# Fitting a minibinder to an acidic, loop-rich site on a DUF1963 protein

Carboxylates and exposed backbone groups are well served by water, and a binder that covers them has to replace the hydrogen bonds it takes away. That is the problem posed by this site on a DUF1963 domain-containing protein from Comamonadaceae. It is built mostly from loops, with acidic and amide side chains scattered among a few nonpolar ones.

The target sequence is: MRRQYLSPTSSVSGSGELGGPAYLPRGQAHPGCAHCDAPLRPFLRLELPKSAQAPAQVLSVLMCAGHNEIPCFEPWRQLPPAYWDQAEGHWRAYLVEAGTGHESEGPACLQRQPMAWTAEPAADADGCIAVGGEPQWLQDPEAFTCACGAPMHFVAQVSDSYRFAQTPEAPEQPDGPYADGYVLFLGNEVYIFACSARCDPRAVWITVQN

The starting minibinder, 67 residues long, is: MEPRRLDAEELVRYLERAMAKGFRSDEEVERFLERVLRRNADQVDPEDAERGARAFRRLVRRRRRRR

The predicted pose of the binder on its target:
């Protein structure tokens, strides 16, 4: 898939959404934060089109509203068994074949923002969300092998300090200068990978750079 | 709206927590500082940004020497 971007739009386009419902594997209960048990809040939903090698898929990224932390950093390049089962983690991500999962919402925290595909980042955007192509590494390139043995492939990248607008009722996100919105993972550049063998809809891994 | 501004000490604490991978060069440190300060310019006064940046550079240099 060629590198493209998600840009805010006023109309539903089916490309993605910020702050909307997550798309979870069938039978998967809405995940809770391992630290506080609060429902994780959907931040990013991305609709990946069907290709010759894969069915249409939906990426969902969820994070705790009260625990703004960096994802667990592992020294290994091959991920350990069940790496997506983050018993002490504050986030979850899923990559689910379209039509096989279900919609799931948490309590309102972020304003829903429909997104559309564009060839270039929005001109006025304070950062971007890039999808497909190659990652644009801020630091040394990283690569991962899924616990199943398949290489992890790059899905999407969220610019450092990309802001997700909060609802008026949402609490202020802790541990940052982000008074007017939420950020993922303390505002680091976010790189999202998934198992190329599609061995499990939970087989998604996130690394960050500064 | 009246967003709270961070002083230099608060900025350094944030930068330290946000430093996910550490830095391998002064150029990486400067790129990180430039991005964070640019993206949060209306939440840190210029004087606090300058003081915080200097303090953060010293912290990173100390960490690289200690290993």
């Amino acid at each position: 898939m060629r590198r493209q971007y998600l840009s805010p739009t006023s109309s539903v386009s089916g490309s993605g959404e910020l702050g909307g419902p997550a798309y979870l594997p069938r039978g998967q209960a809405h995940p809770g934060c391992a630290h506080c048990d609060a429902p994780l809040r959907p931040f990013l939903r991305l609709e990946l089109p069907k290709s010759a090698q894969a069915p249409a898929q939906v990426l969902s990224v969820l994070m705790c509203a009260g625990h703004n932390e960096i994802p667990c950093f592992e020294p290994w390049r091959q991920l350990p068994p069940a790496y997506w089962d983050q018993a002490e983690g504050h986030w979850r991500a899923y990559l689910v074949e379209a039509g096989t999962g279900h919609e799931s919402e948490g309590p309102a925290c972020l304003q829903r923002q429909p997104m559309a595909w564009t060839a270039e980042p929005a001109a006025d955007a304070d950062g971007c969300i890039a999808v497909g192509g190659e990652p644009q590494w801020l630091q040394d390139p990283e690569a991962f092998t899924c616990a199943c043995g398949a290489p992890m492939h790059f899905v999407a990248q969220v610019s450092d300090s990309y802001r997700f607008a909060q609802t008026p009722e949402a609490p202020e996100q802790p541990d940052g200068p982000y008074a007017d919105g939420y950020v993922l993972f303390l505002g680091n550049e976010v790189y999202i990978f998934a198992c190329s063998a599609r061995c499990d809809p939970r087989a998604v891994w996130i690394t960050v750079q500064n | 709206m009246e967003p709270r501004r961070l002083d230099a000490e608060e900025l350094v604490r944030y930068l330290e927590r946000a430093m996910a991978k550490g830095f391998r060069s002064d150029e990486e440190v400067e790129r990180f500082l430039e991005r964070v300060l640019r993206r949060n310019a209306d939440q840190v006064d210029p004087e606090d940004a300058e003081r915080g940046a200097r303090a953060f550079r010293r912290l990173v240099r100390r960490r690289r020497r200690r290993r």

The binder approaches with its first two helices and the loop between them. A script chooses the substitutions, and each variant is built on, and compared with, the best design so far. All structures and all gains or losses in binding are computed predictions, with no measurement to confirm them.

## The connecting loop and its flanking helices

We begin with R4K+R24K. Binder R4, near the N terminus, has no lasting contact with the target, while R24 in the connecting loop forms a salt bridge with target D140. The variant ranks higher, and both lysines are carried forward. K24 keeps the bridge and K4 stays out of the interface, so the contacts do not explain the gain.

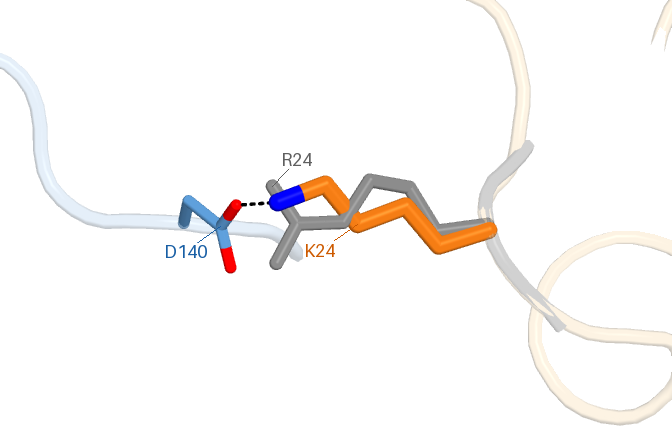
R24K beside target D140, with the old side chain in gray, the new one in orange and target residues in blue. In every panel, a dashed line is a polar contact in that particular model; the text follows the consensus of the predictions, so the two can differ.

In K21P+R35H, the loop lysine being replaced pairs with target E142 and hydrogen-bonds to T207, the V208 backbone and, through its own backbone, N210. R35 on helix 2 pairs with target D160. This variant ranks far lower, and no reliable complex is predicted. Proline has neither a charge nor a backbone NH, and histidine is short and mostly neutral, so either could undo the pairing with the target's acids.

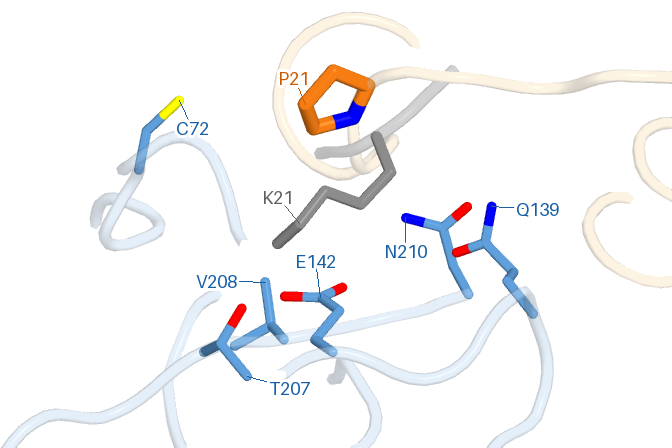
K21P with target E142, T207, V208 and N210.

R17Q+K21R changes the same lysine along with R17 on helix 1, which bridges target E69 and D175, hydrogen-bonds to the N68 backbone and lies against L186. It ranks lower. R21 retains the E142, T207 and N210 interactions and meets Q139, but loses the bond to V208. Q17 only grazes the target, which makes its missing charge and reach the likelier cause.

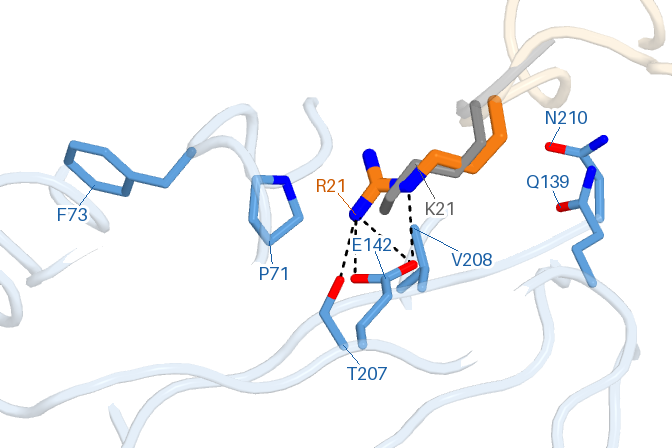
K21R with target Q139, E142, T207, V208 and N210.

Y14R+K24L replaces the D140 salt bridge partner and a helix 1 tyrosine that rests on target G176, P177 and L186 and hydrogen-bonds to the L186 backbone. The ranking falls a long way, with no dependable placement of the binder. Plausibly arginine is a poor substitute for a ring on this relatively nonpolar patch, and leucine cannot answer the charge of D140.

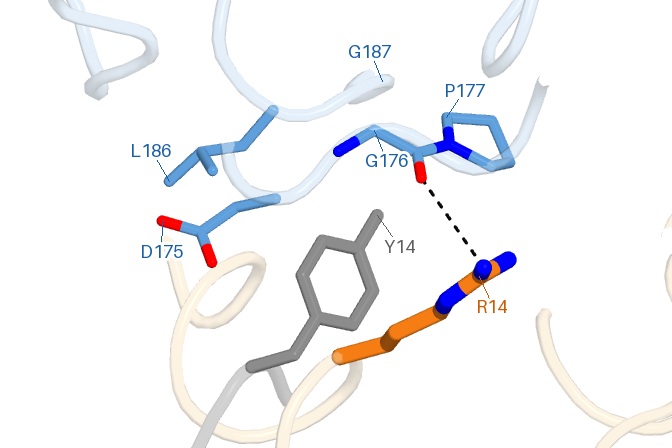
Y14R with target G176, P177 and L186.

Next comes A20Y+R35L. Binder A20 hydrogen-bonds to target N210 through its backbone, and R35 still pairs with D160. The variant ranks much lower, and its binding mode is unresolved. A tyrosine may be too large where the loop's backbone comes so close to the target, though the loss of charge at 35 could also be responsible.

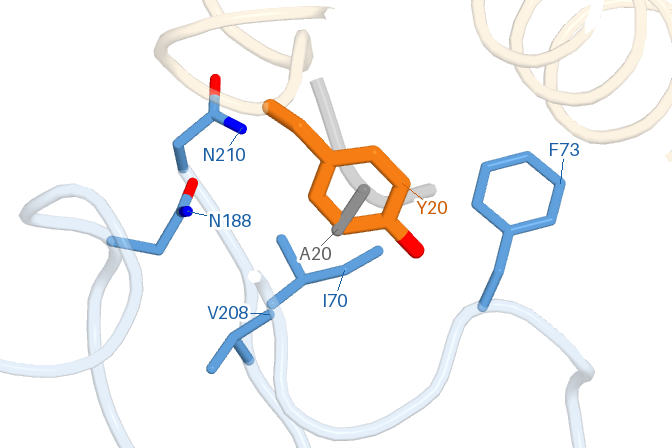
A20Y with target I70, V208 and N210.

R17H+F32Q alters the arginine between target E69 and D175, together with a helix 2 phenylalanine that lies against N210. It ranks far lower and yields no trustworthy pose. Histidine probably cannot span the acids, and glutamine gives up a ring that may also support the binder's own core.

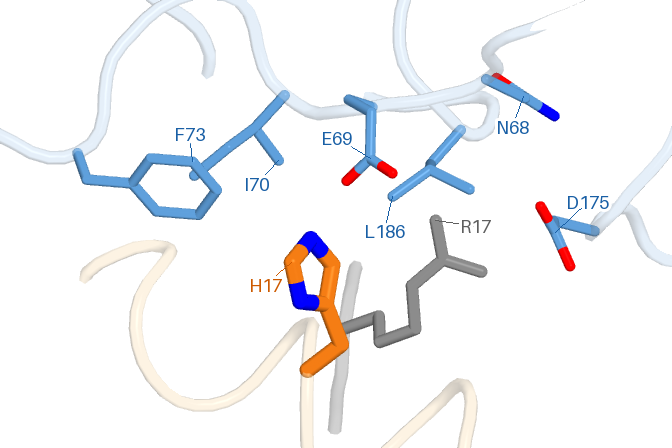
R17H, with the variant laid onto the earlier design's pose, near target N68, E69, D175 and L186.

With L6A+A20E, the old residues are a leucine touching target P177 and the alanine whose backbone meets N210. The result is a much lower rank and an uncertain complex. Glutamate brings bulk and negative charge toward an already acidic surface, a likely penalty, but the shortened side chain at 6 may contribute.

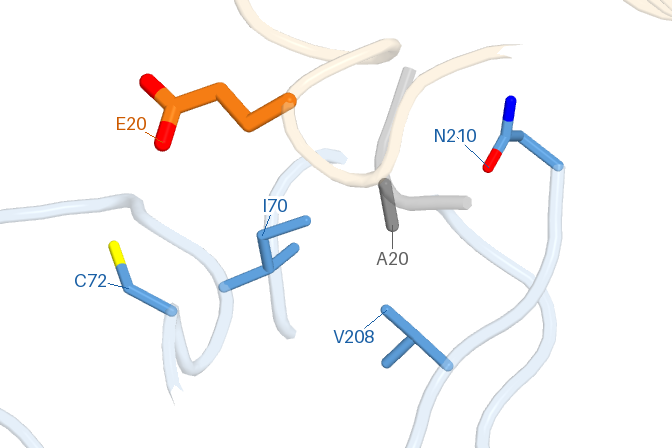
A20E with target I70, V208 and N210.

## The contacts of helix 2 and helix 1

E28V+R39Q falls entirely on helix 2. Binder E28 only brushes target Q139, whereas R39 bridges D126 and D160, hydrogen-bonds to the D160 backbone and leans on S161. The variant ranks lower. V28 settles against Q139, and Q39 keeps only the S161 contact. Glutamine may give up the bridges without offering much in return, or the cost may lie with the valine.

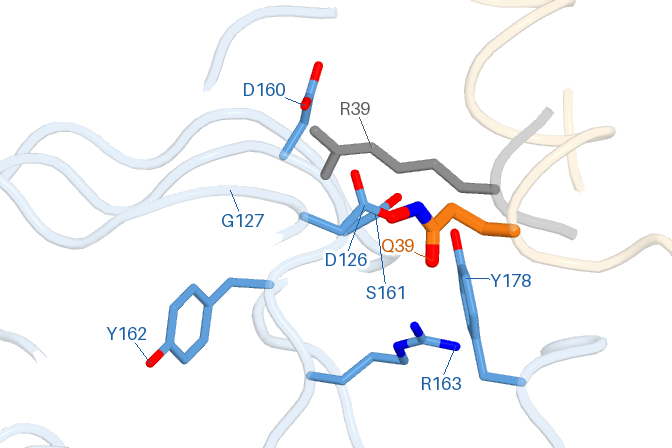
R39Q with target D126, D160 and S161.

Y14A+K21F replaces the tyrosine on target P177 and L186 and the lysine paired with E142. It ranks far lower, and the prediction settles on no convincing arrangement. Alanine leaves little to cover the nonpolar patch, and phenylalanine has no side-chain donor for the lysine's partners, so both are plausible causes.

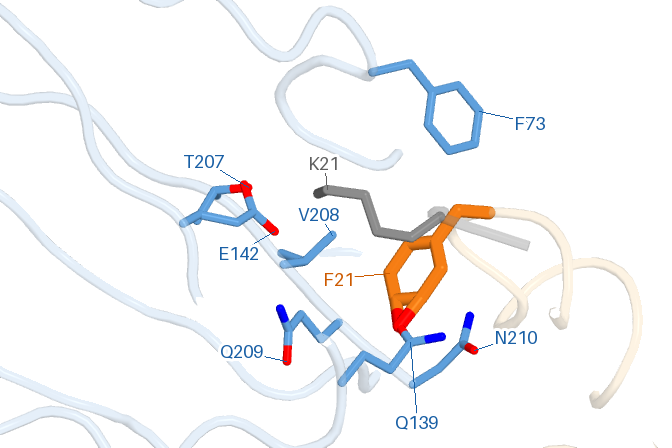
K21F with target E142, T207, V208 and N210.

In E10S+R39L, binder E10 on helix 1 has no persistent partner on the target, and R39 is the arginine bridging D126 and D160. This one ranks higher and becomes the best design so far. S10 also stays clear of the target, while L39 rests on S161 and its backbone hydrogen-bonds to R163. The salt bridges at 39 are therefore dispensable here. Leucine may suit the spot better than glutamine, or removing E10 may ease repulsion from the acidic target.

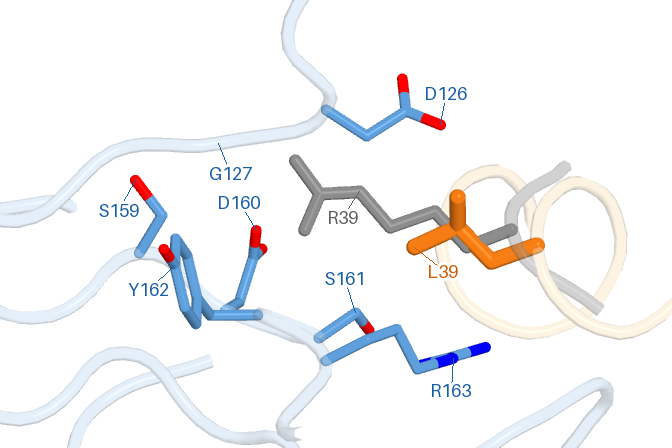
R39L with target D126, D160, S161 and R163.

L39V+N40R changes that leucine, which touches target S161 and R163, and the neighboring asparagine, which hydrogen-bonds to R163 and contacts P177. The variant ranks higher, and both substitutions are kept. V39 lies against S161, P177 and Y178, and R40 hydrogen-bonds to the backbone of D175 and G176 while staying on P177. Binder Q43 also bonds to the G176 backbone, as L6 and Y14 withdraw from this loop. Helix 2 seems to gain by pairing nonpolar contact with donors for exposed carbonyls, though the credit cannot be divided.

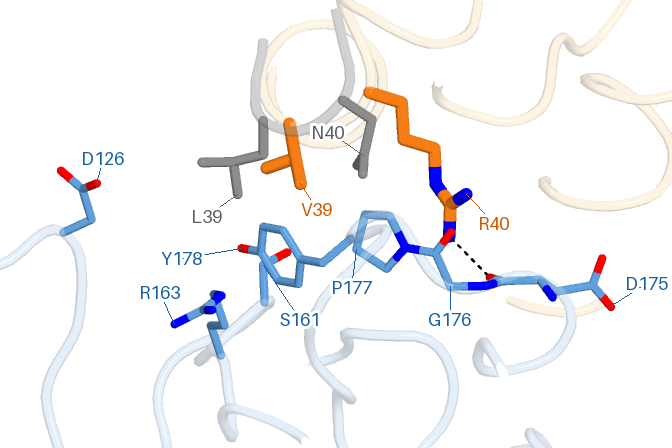
N40R and L39V with target S161, R163, D175, G176, P177 and Y178.

Y14F+F23H takes the hydroxyl from the tyrosine, which now touches target L186 and bonds to its backbone, and replaces a loop phenylalanine lying on N210. The ranking is essentially unchanged, and the variant is not adopted. F14 stays on L186 without the hydrogen bond, suggesting that the ring matters more than the hydroxyl. H23 loses contact and the loop rearranges: binder K24 trades D140 for N210, and the backbone bonds from A20 and G22 disappear. Gains and losses may be canceling.

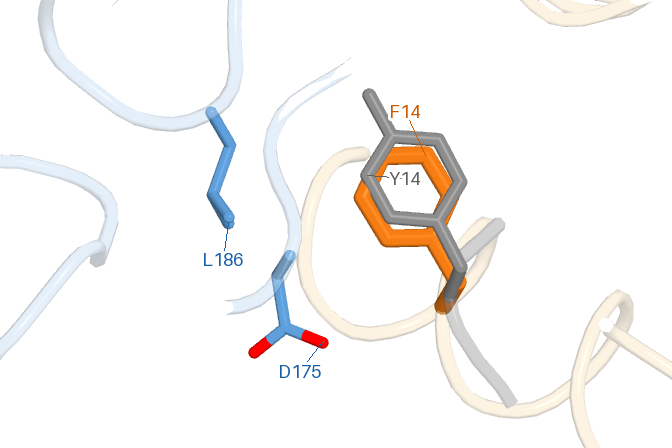
Y14F with target D175 and L186.

## Around target L186 and the P177 loop

R17K+F32I replaces the arginine bound to target N68, E69 and D175 and the ring against N210. It ranks far lower, with no credible model of the complex. Both substitutions preserve general character, so shape may matter: lysine lacks the broad guanidinium that can engage several acceptors, and isoleucine lacks a flat face.

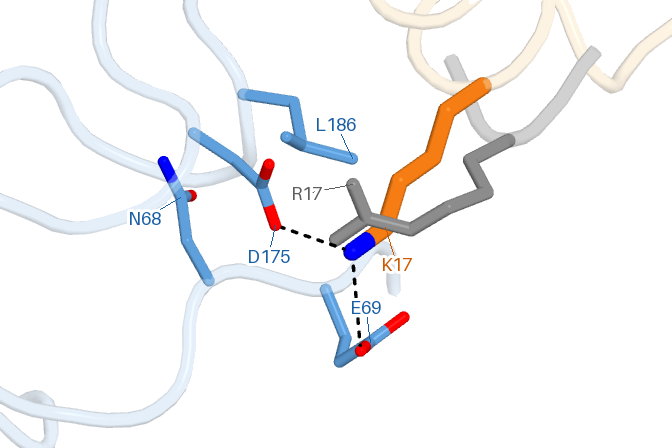
R17K with target N68, E69, D175 and L186.

In A18V+F32D, the helix 1 alanine sits against target L186 and hydrogen-bonds to N188 through its backbone, and F32 again contacts N210. The variant ranks much lower, and the binder cannot be placed with confidence. A branched side chain may crowd the close approach at 18, while aspartate puts a charge where a hydrophobic ring was.

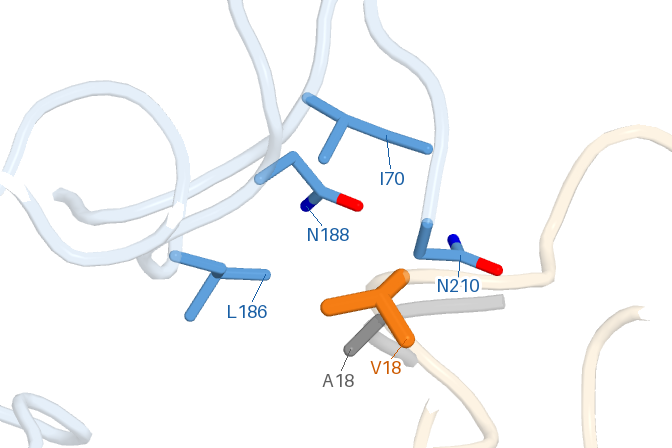
A18V with target I70, L186, N188 and N210.

R17N+Q43V changes the arginine between target E69 and D175 and the glutamine bonded to the G176 backbone. Its rank is far lower. N17 makes only glancing contact with I70 and L186, and V43 has no stable partner. Losing polar attachments on both helices at once probably accounts for the drop.

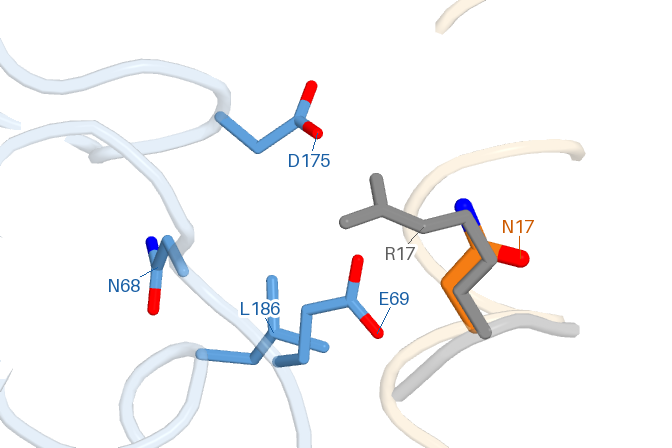
R17N with target N68, E69, D175 and L186.

K24R+R40F restores the original residue opposite target D140 and replaces the arginine that bonds to the D175 and G176 backbone. The variant ranks much lower. R24 keeps the salt bridge and F40 still touches P177, but the hydrogen bonds from 40 vanish, and binder V39 pulls away from S161 and P177. A ring that cannot satisfy carbonyls is the more obvious suspect, although the change at 24 may add to the cost.

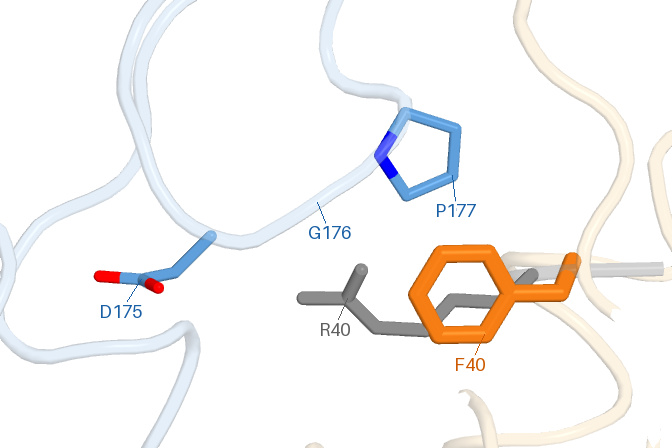
R40F with target D175, G176 and P177.

A18T+R31Q involves the alanine against target L186 and N188 and a helix 2 arginine that hydrogen-bonds to the L138 backbone. This too ranks far lower. T18 keeps the backbone bond to N188 but loses L186, and Q31 no longer holds the target. As with valine, branching at 18 may fit poorly, and glutamine may be too short to reach L138.

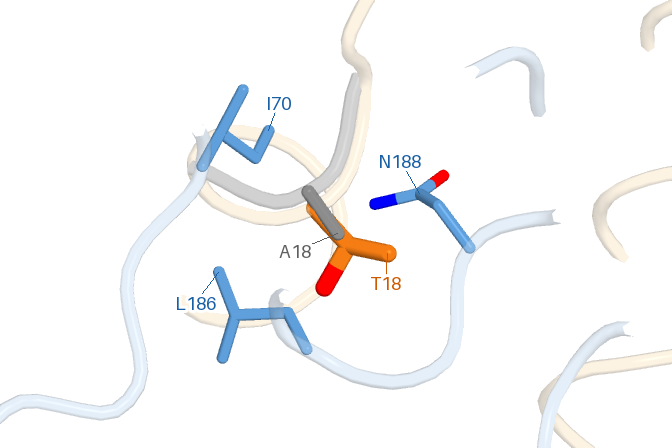
A18T with target I70, L186 and N188.

R17A+R40L removes the arginine bridging target E69 and D175 and the one bonded to the D175 and G176 backbone. It ranks lower. A17 scarcely reaches the target, and L40 keeps only P177. Binder L6 and Y14 return to P177, with Y14 also bonding to Y178. That may cushion the loss, but the contacts do not clearly explain why this variant fares better than several milder-looking changes at 17.

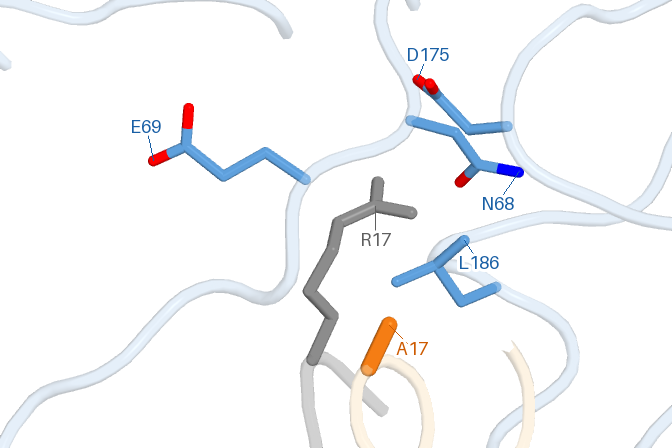
R17A with target N68, E69, D175 and L186.

## What the site asks of a binder

The best design overall is the one reached with L39V+N40R, which differs from the start by R4K+E10S+R24K+R39V+N40R. It ranks far higher than the starting design, and its interface is predicted with confidence.

Its sequence is: MEPKRLDAESLVRYLERAMAKGFKSDEEVERFLERVLRVRADQVDPEDAERGARAFRRLVRRRRRRR

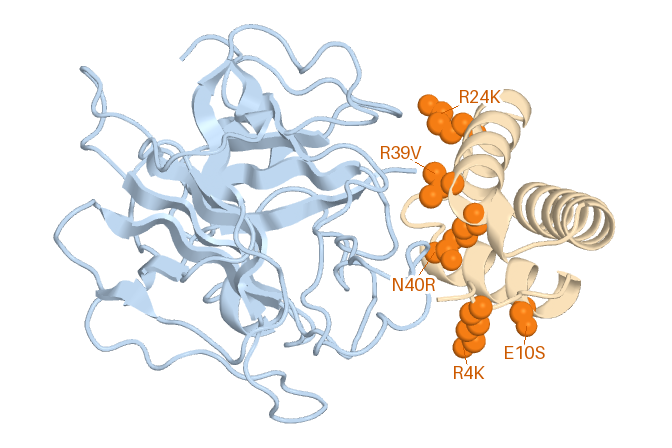
The whole final complex, with the target in pale blue, the binder in pale orange and the side chains that differ from the start as orange spheres.

The predictions favor long, positively charged side chains placed to meet particular acceptors. On the binder, these are R17 for target E69 and D175, K21 for E142 and the T207–V208 strand, K24 for D140, and R35 for D160. Exposed target backbone is served by R31 at L138 and by R40 and Q43 at the loop leading into P177. Every variant that replaces R17 ranks lower, even the one with lysine.

Between these polar contacts, the models prefer an aromatic ring at binder position 14 against target L186, phenylalanine at 32 against N210, and a compact aliphatic residue at 39 beside S161, P177 and Y178. Positions 18 and 20 appear best left as alanine, where the binder's backbone comes close enough to bond to N188 and N210.

The changes to avoid, on these predictions, are added bulk at 18 or 20, new acids facing the target, and short or nonpolar replacements for the donors at 17, 21 and 40. A salt bridge is not automatically worth keeping, as position 39 shows. Since every variant pairs two substitutions, these preferences for individual positions remain inferences.